# Mutational Analysis of a Minibinder Against a DUF1330 Protein

The target is a DUF1330 domain-containing protein from Betaproteobacteria.

Target sequence: MLETTGVLVMGQVTVHDEALWARYRQQVPATLAPWQGRVLARGTLGPALCGQPQGEQGVILHFPSQAHAEGWYGSPAYQALLPLRQAAADMSLMLMHSNT

Starting minibinder sequence: SDEEEAKRLAEQIILIIRALINWVKNKIEEIIQGVREGKLSPEEVKRKIKTIILGIKFSIGYIEELVQKLIETLEKIIKEK

The two are predicted to dock like this:
Amino acid sequence: MLETTGVLVMGQVTVHDEALWARYRQQVPATLAPWQGRVLARGTLGPALCGQPQGEQGVILHFPSQAHAEGWYGSPAYQALLPLRQAAADMSLMLMHSNT
Amino acid sequence: SDEEEAKRLAEQIILIIRALINWVKNKIEEIIQGVREGKLSPEEVKRKIKTIILGIKFSIGYIEELVQKLIETLEKIIKEK
Repeated sequence: MLETTGVLVMGQVTVHDEALWARYRQQVPATLAPWQGRVLARGTLGPALCGQPQGEQGVILHFPSQAHAEGWYGSPAYQALLPLRQAAADMSLMLMHSNT
Repeated sequence: SDEEEAKRLAEQIILIIRALINWVKNKIEEIIQGVREGKLSPEEVKRKIKTIILGIKFSIGYIEELVQKLIETLEKIIKEK
């Protein structure tokens, strides 16, 4: 189901240490809830249909607004996880705004 | 093997410590730059410092978990000798 309002956060990830990555992932849901963030999808990126993928795994989050997404990313609870995330993986995250 | 597990745990501990040091350094640099540019209130600086402390505490907690696992693994190796 595609959300037509709010903002998406899209991530591509290359994991270097699976155990540290799993620990990071276990902690993330609690950081999302105060900001009304939801995981829409996550999974392994398959072969490119066109273009060049920037990772091996993908995640898509939804937030009601850009302010919610930015508040989540900058929150003390999420920021505290960054040393673990950085030890575990290379990640890009980007916002995609609804045009409607 | 237990020896391979001990090496893996030690490498994980080192990875987190290095990532923590880099993260703290970058956060402090961001705070200093924001102060120089007049973009941060005293309250914002305090909140950012509290976030750094929280990240340090979380990372130390996980390092302690890994160290405990390493101790247990080394004890198995010693008992097998």

All structures and binding outcomes described here are computed rather than measured.

(1) The first mutant is Ile16→Val/Trp23→Thr/Gly55→Tyr. On the binder's first helix, Ile16 contacts target Leu20 and Trp23 covers target Leu82 and Pro83; on the second, Gly55 grazes target Ala80. Predicted binding is far weaker, and the starting design remains the parent. No reliable complex emerges. Losing the tryptophan ring and crowding position 55 are both plausible causes.

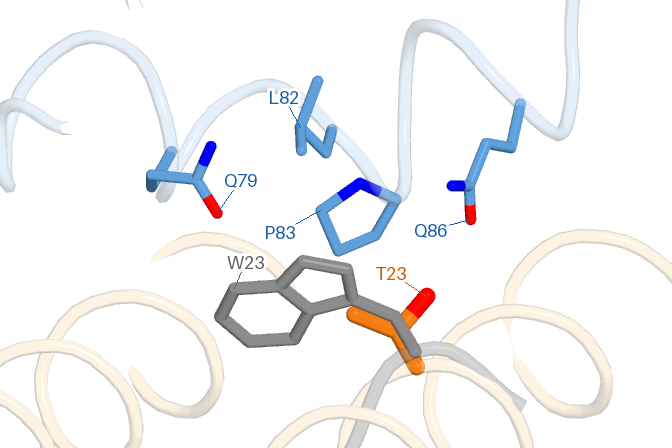
Trp23→Thr, overlaid on the parent's pose near target Leu82 and Pro83, with the old side chain gray, the new one orange and target residues blue. In every panel, a dashed line is a polar contact in that particular model; the discussion ignores those that don't recur across predictions.

(2) Gln12→Ser shortens a first-helix residue that hydrogen-bonds to target Asp17 and touches target Leu20. Computed binding goes up, and this mutant becomes the parent. Serine keeps both interactions, while binder Ile16 switches from target Leu20 to Leu84 and binder Phe58 leaves target Gln27 and Leu84. A shorter side chain may form the hydrogen bond with less loss of freedom.

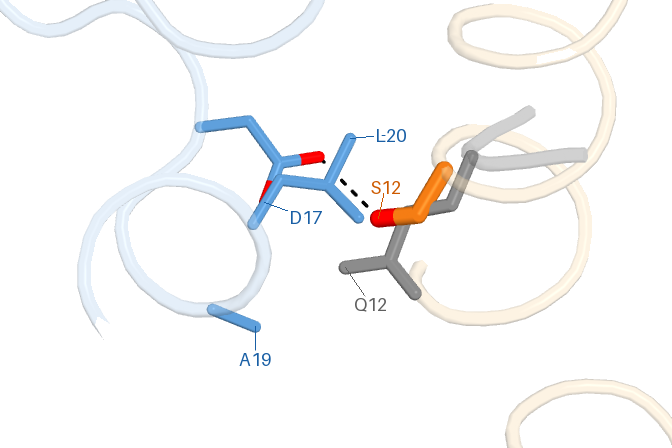
Gln12→Ser beside target Asp17, Ala19 and Leu20.

(3) Ser12→Thr adds a methyl group where the binder meets target Asp17 and Leu20. The mutation is expected to reduce affinity and is dropped. Both interactions survive, so the contacts offer no clear explanation; threonine's branching may suit the helix less well.

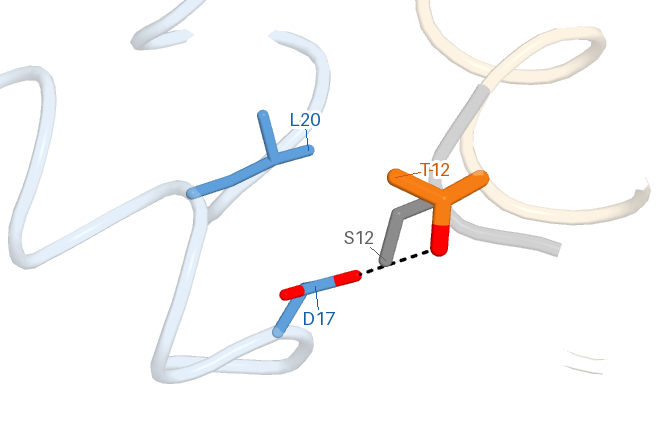
Ser12→Thr with target Asp17 and Leu20.

(4) In Trp23→Leu/Thr51→Trp/Leu66→Met, the original tryptophan rests on target Leu82 and Pro83, while on the second helix Thr51 meets target Pro76 and Leu66 skims target Leu20. Computed binding goes down sharply, and the parent stays. The mutant cannot be placed with confidence; reduced bulk at 23 or added bulk at 51 could spoil the fit.

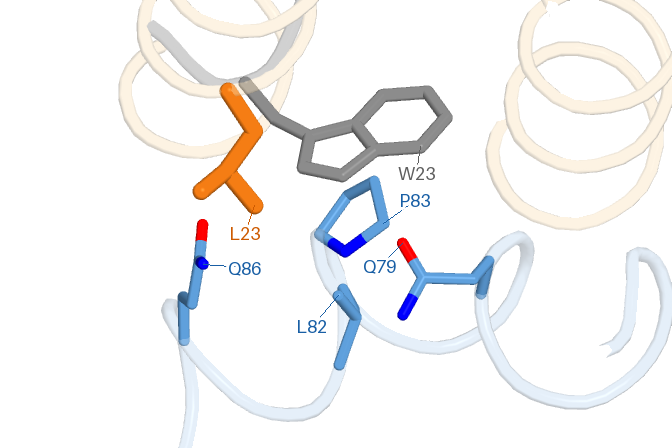
Trp23→Leu, overlaid on the parent's pose near target Leu82 and Pro83.

(5) Ser12→Thr/Leu20→Met/Leu54→Ala alters the binder's Ser12 at target Asp17 and Leu20, its Leu20 at target Pro83, and its Leu54 at target Pro76 and Ala80. The combination is expected to hurt greatly and is discarded. No dependable binding geometry results. Threonine is already unfavorable alone, and replacing both leucines may also loosen nonpolar packing.

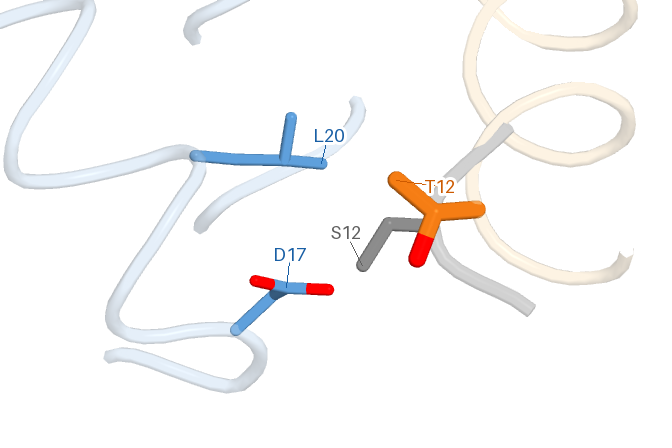
Ser12→Thr from the triple mutant, with target Asp17 and Leu20.

(6) Ile16→Leu moves the branch point of a first-helix side chain touching target Leu84 and Ala87. Predicted binding is stronger, and the mutation is carried forward. Leucine retains those partners and also reaches target Leu20 and Pro83, while binder Phe58 trades target Ala80 for Gln27 and Leu84. Since the two residues are isomers, the gain probably reflects a better shape for this nonpolar patch, or leucine's preference for helices.

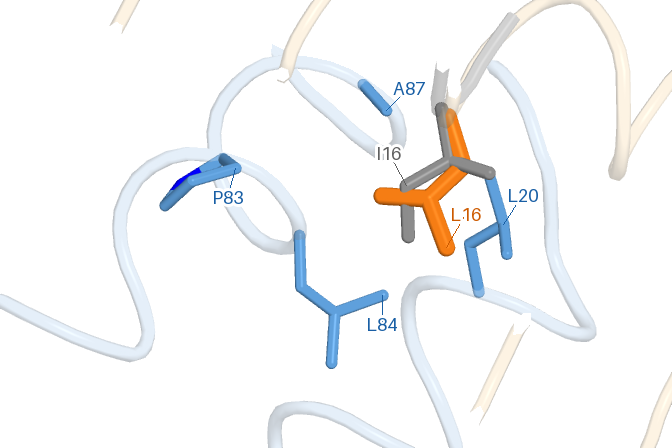
Ile16→Leu among target Leu20, Pro83, Leu84 and Ala87.

(7) Lys27→Arg replaces the first helix's hydrogen-bond donor to target Gln79. Computed binding is about the same, so lysine stays. Arginine makes no lasting contact, suggesting that the bond contributes little.

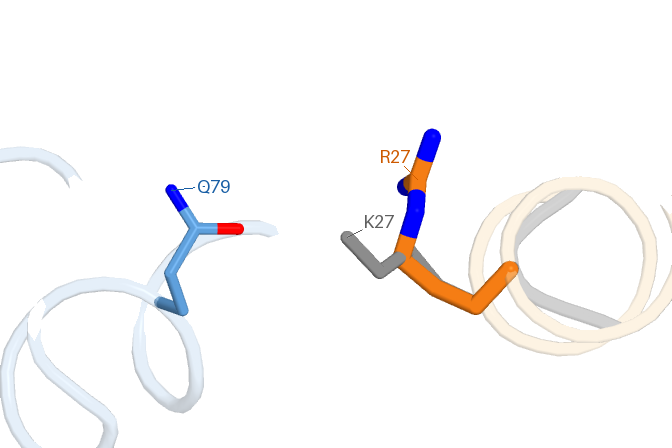
Lys27→Arg near target Gln79.

(8) Ala19→Lys puts a long, charged side chain where the binder's alanine nestles against target Pro83, Gln86 and Ala87. It is expected to reduce affinity substantially and is not kept. Lysine still touches target Gln86 and Ala87 but loses Pro83, and binder Leu15 shifts from target Asp17 to Ala87. The site seems too tight to take lysine without displacing its neighbors.

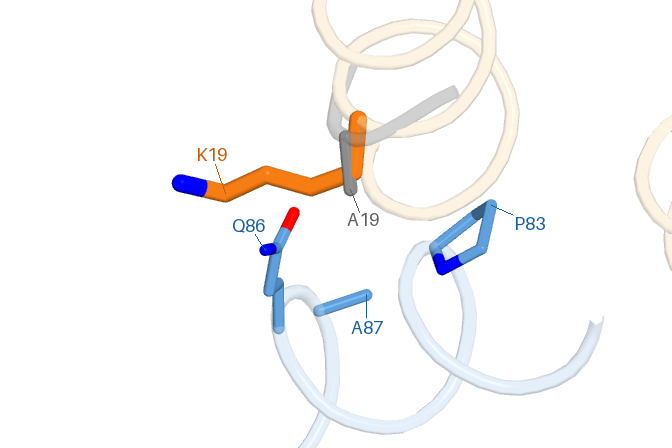
Ala19→Lys against target Pro83, Gln86 and Ala87.

(9) Trp23→Phe/Ser59→Asn/Lys69→Glu changes the ring over target Leu82 and Pro83, a second-helix serine brushing target Pro83, and a lysine with no stable partner. Predicted binding is essentially unchanged, and the parent is retained. Phenylalanine keeps the ring's contacts and adds target Gln79; asparagine hydrogen-bonds to the backbone of target Ala80 and leans on Pro83. Binder Leu16 and Leu54 lose target Leu20 and Ala80, respectively, so gains and losses may cancel.

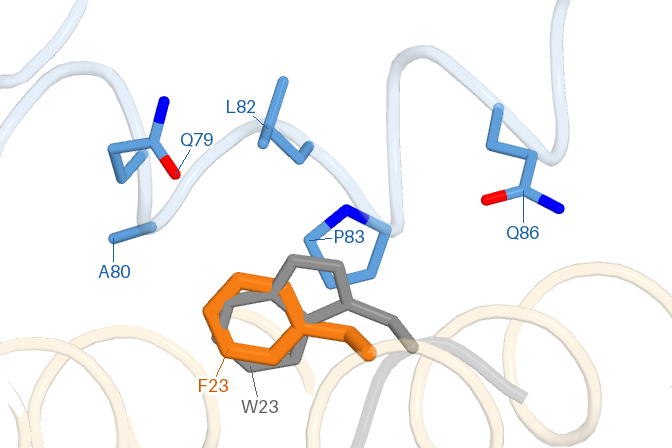
Trp23→Phe beside target Gln79, Leu82 and Pro83.

(10) Lys27→Leu removes the amino group that bonds to target Gln79. This is expected neither to help nor to hurt, and the parent stands. Like arginine, leucine finds no persistent partner, again implying that the bond is dispensable.

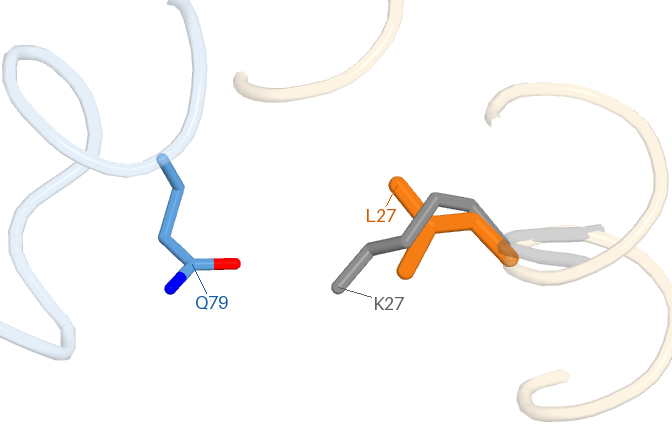
Lys27→Leu near target Gln79.

(11) Leu20→Ala truncates a binder leucine lying against target Pro83. Computed binding goes down, so leucine is kept. Alanine scarcely reaches the proline, and binder Phe58 slips from target Gln27 and Leu84 to Ala80. Covering the proline's nonpolar ring probably requires the longer side chain.

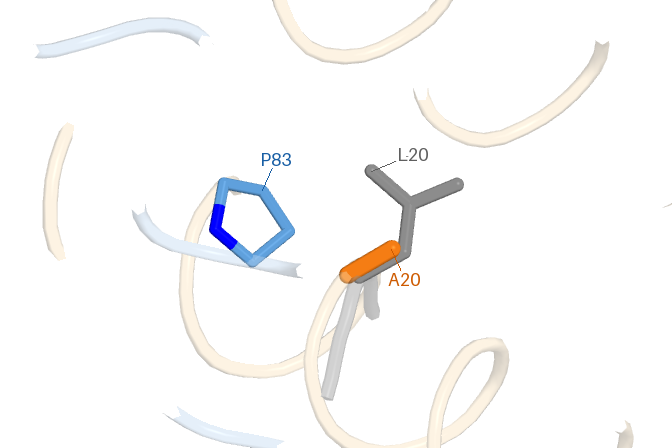
Leu20→Ala facing target Pro83.

(12) Asn22→Lys/Gly55→Ala/Ser59→Asn involves an asparagine with no regular target contact, a glycine grazing target Ala80 and a serine grazing target Pro83. The set is expected to enhance affinity and becomes the parent. Binder Ala55 now sits against target Ala80, whose backbone hydrogen-bonds to binder Asn59. That asparagine also contacts target Pro83, while the new lysine stays unengaged. Binder Leu16 loses target Pro83, and binder Lys27 loses its bond. A closer fit around target Ala80 is the likely benefit, although no single mutation can be credited.

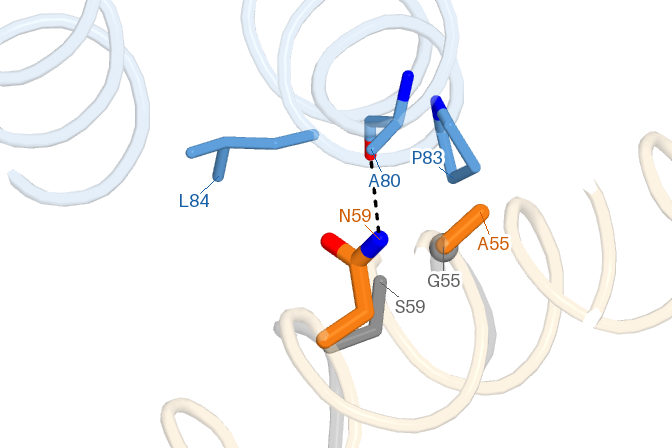
Ser59→Asn and Gly55→Ala with target Ala80, Pro83 and Leu84.

(13) Leu54→Met exchanges a second-helix residue spanning target Pro76 and Ala80. Computed binding holds roughly level, and leucine remains. Methionine touches only the proline, perhaps tolerably because binder Ala55 also covers target Ala80.

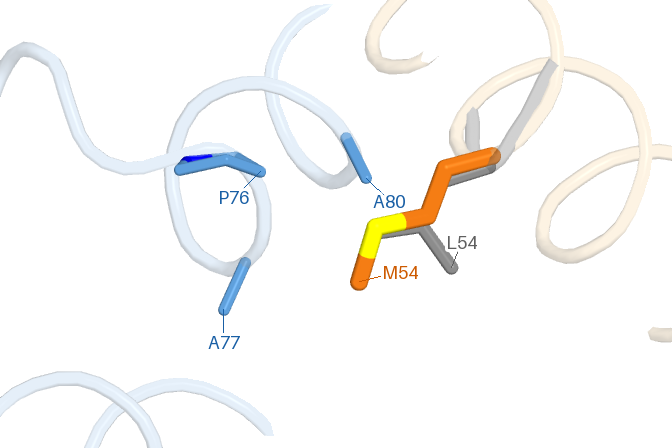
Leu54→Met near target Pro76, Ala77 and Ala80.

(14) Ser12→Lys introduces positive charge where serine bonds to target Asp17 and touches target Leu20. Predicted binding is weaker, and serine stays. Lysine forms a salt bridge with target Asp17 and meets target Ala19, but both it and binder Leu16 lose target Leu20, and binder Leu15 leaves the aspartate. The charge pair apparently does not repay the lost packing.

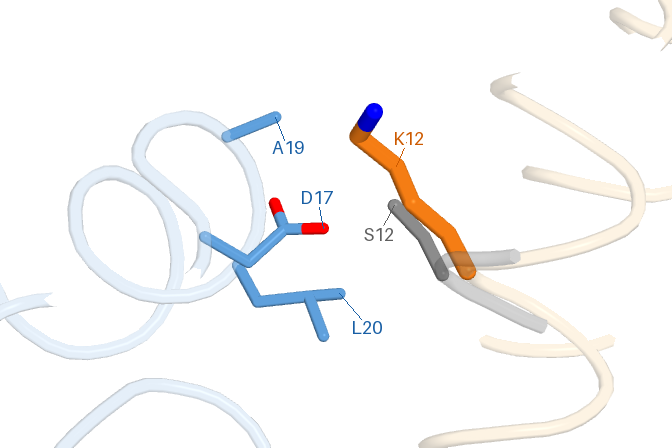
Ser12→Lys beside target Asp17, Ala19 and Leu20.

(15) Leu16→Arg/Leu20→Arg/Lys27→Leu replaces one leucine contacting target Leu20, Leu84 and Ala87, another contacting target Pro83, and a lysine just reaching target Gln79. Computed binding goes down steeply, leaving the parent in place. No credible complex is obtained. Because Lys27→Leu alone is neutral in an earlier parent, the likelier cause is charge forced onto a nonpolar surface.

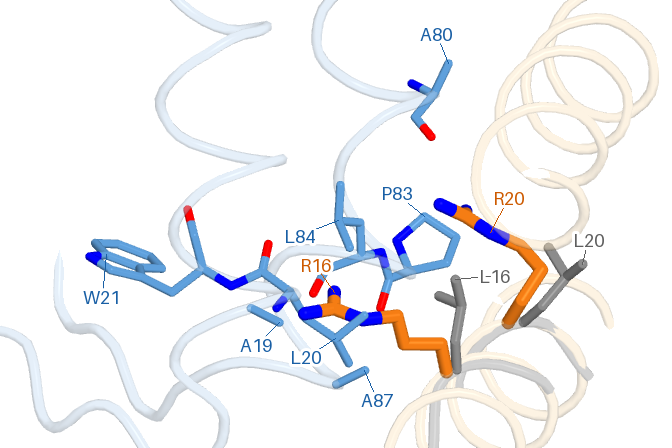
Leu16→Arg and Leu20→Arg, overlaid on the parent's pose near target Leu20, Pro83, Leu84 and Ala87.

(16) Ser12→Lys/Leu16→Ser/Ala19→Ile runs along the first helix, where serine meets target Asp17 and Leu20, leucine meets target Leu20, Leu84 and Ala87, and alanine meets target Pro83 and Ala87. Predicted binding is much weaker, and the mutant is set aside. Lysine again pairs with the aspartate and isoleucine adds target Gln86, but binder Ser16 retains only a faint contact with target Ala87. Lost hydrophobic packing plausibly compounds the cost of lysine.

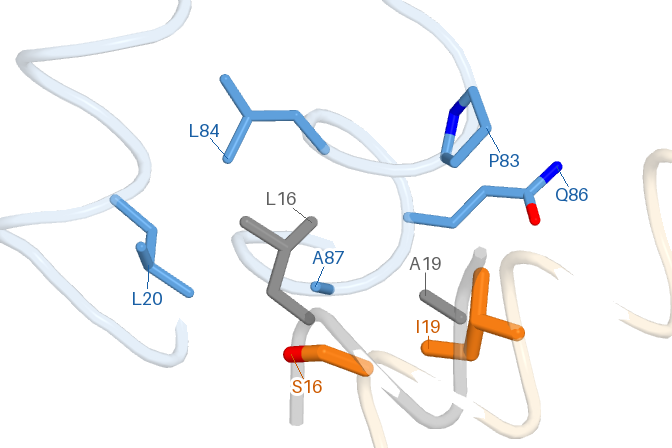
Ala19→Ile and Leu16→Ser with target Leu20, Pro83, Leu84, Gln86 and Ala87.

(17) In Leu15→Met/Asn59→Ser/Glu65→Gln, the original leucine touches target Asp17, the asparagine engages target Ala80 and Pro83, and the glutamate forms a salt bridge with target Arg23. These mutations are expected to hurt and are not adopted. Methionine leaves the aspartate, serine loses the backbone bond, and glutamine holds the arginine by a hydrogen bond only. Any of these could contribute.

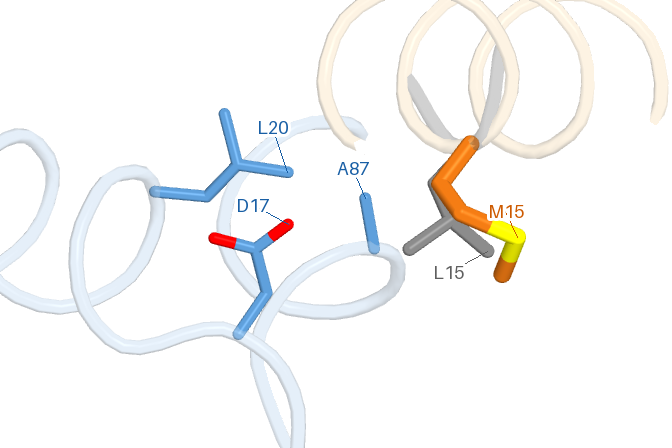
Leu15→Met near target Asp17, Leu20 and Ala87.

(18) Ser12→Asn/Leu15→Ala/Leu66→Lys changes two binder partners of target Asp17 and a leucine at the fringe of target Leu20. Computed binding goes down markedly, and the parent is kept. Asparagine preserves serine's interactions, alanine loses the aspartate, and lysine merely brushes target Ala19 and Leu20. Lost packing or charge beside nonpolar residues may matter, but the contacts do not fully explain so large a drop.

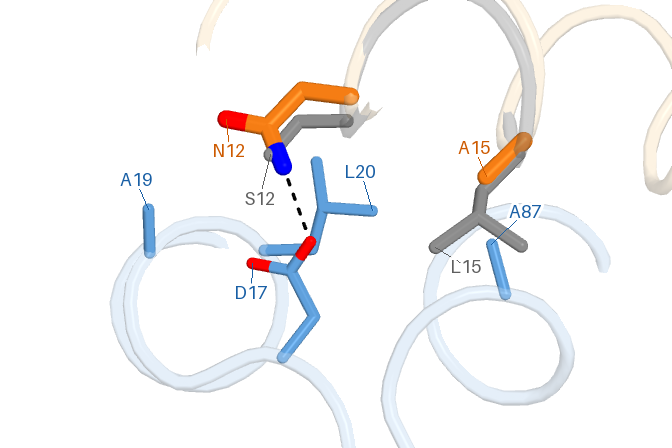
Ser12→Asn and Leu15→Ala with target Asp17, Ala19, Leu20 and Ala87.

(19) Thr51→Phe enlarges a second-helix residue resting on target Pro76 and Gln79. It is expected to reduce affinity greatly, so threonine stays. The ring adds target Ala80, yet binder Trp23, Phe58 and Tyr62 lose target Leu82, Leu84 and Leu20, respectively, and the tyrosine gains a bond to target Gln27. The extra bulk may lever the interface out of alignment.

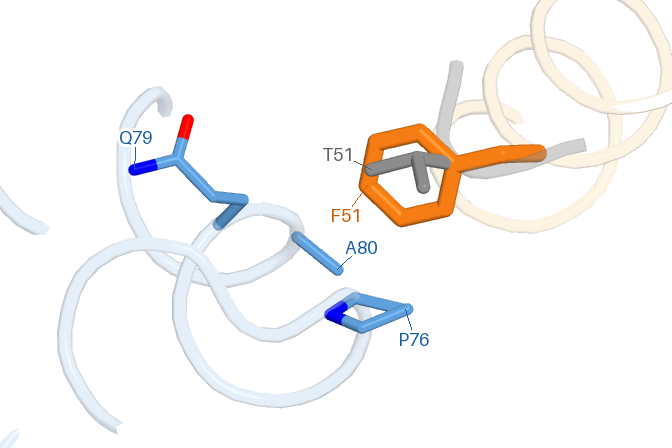
Thr51→Phe against target Pro76, Gln79 and Ala80.

The best design overall is mutant 12, which carries Gln12→Ser/Ile16→Leu/Asn22→Lys/Gly55→Ala/Ser59→Asn. Its predicted binding is far stronger than that of the starting design, and its interface is modelled with confidence.

Final sequence: SDEEEAKRLAESIILLIRALIKWVKNKIEEIIQGVREGKLSPEEVKRKIKTIILAIKFNIGYIEELVQKLIETLEKIIKEK

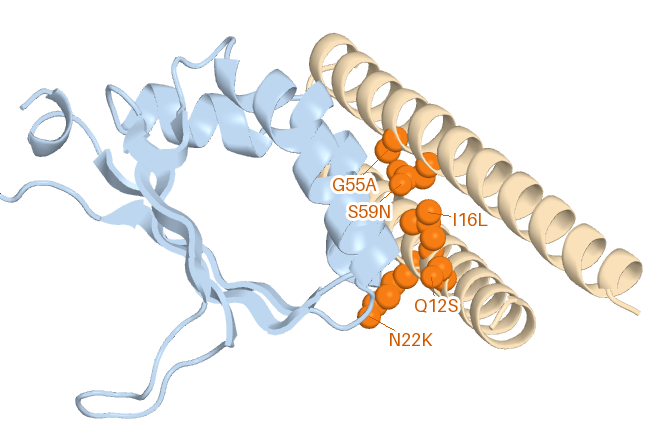
The final complex, with the target pale blue, the binder pale orange and side chains that differ from the start as orange spheres.

The predictions favor a binder that covers the target's nonpolar surface around Ala80, Pro83, Leu84 and Ala87. On the binder's first helix, this means leucines at 16 and 20, a small residue at 19 and probably an aromatic ring at 23, with Ser12 and Leu15 meeting target Asp17. On the second, the favored design has a compact Thr51 and nonpolar Leu54 at target Pro76, and Ala55 and Asn59 around target Ala80. Binder Phe58 and Tyr62, never mutated, supply aromatic packing at target Leu84, while binder Glu65 pairs with target Arg23. Position 27 appears tolerant. The predictions disfavor anything tried that is larger than serine at 12, lysine at 19, a bulky ring at 51, and small or charged residues at 16 and 20. They also caution against gaining a salt bridge or extra contact at the expense of existing packing.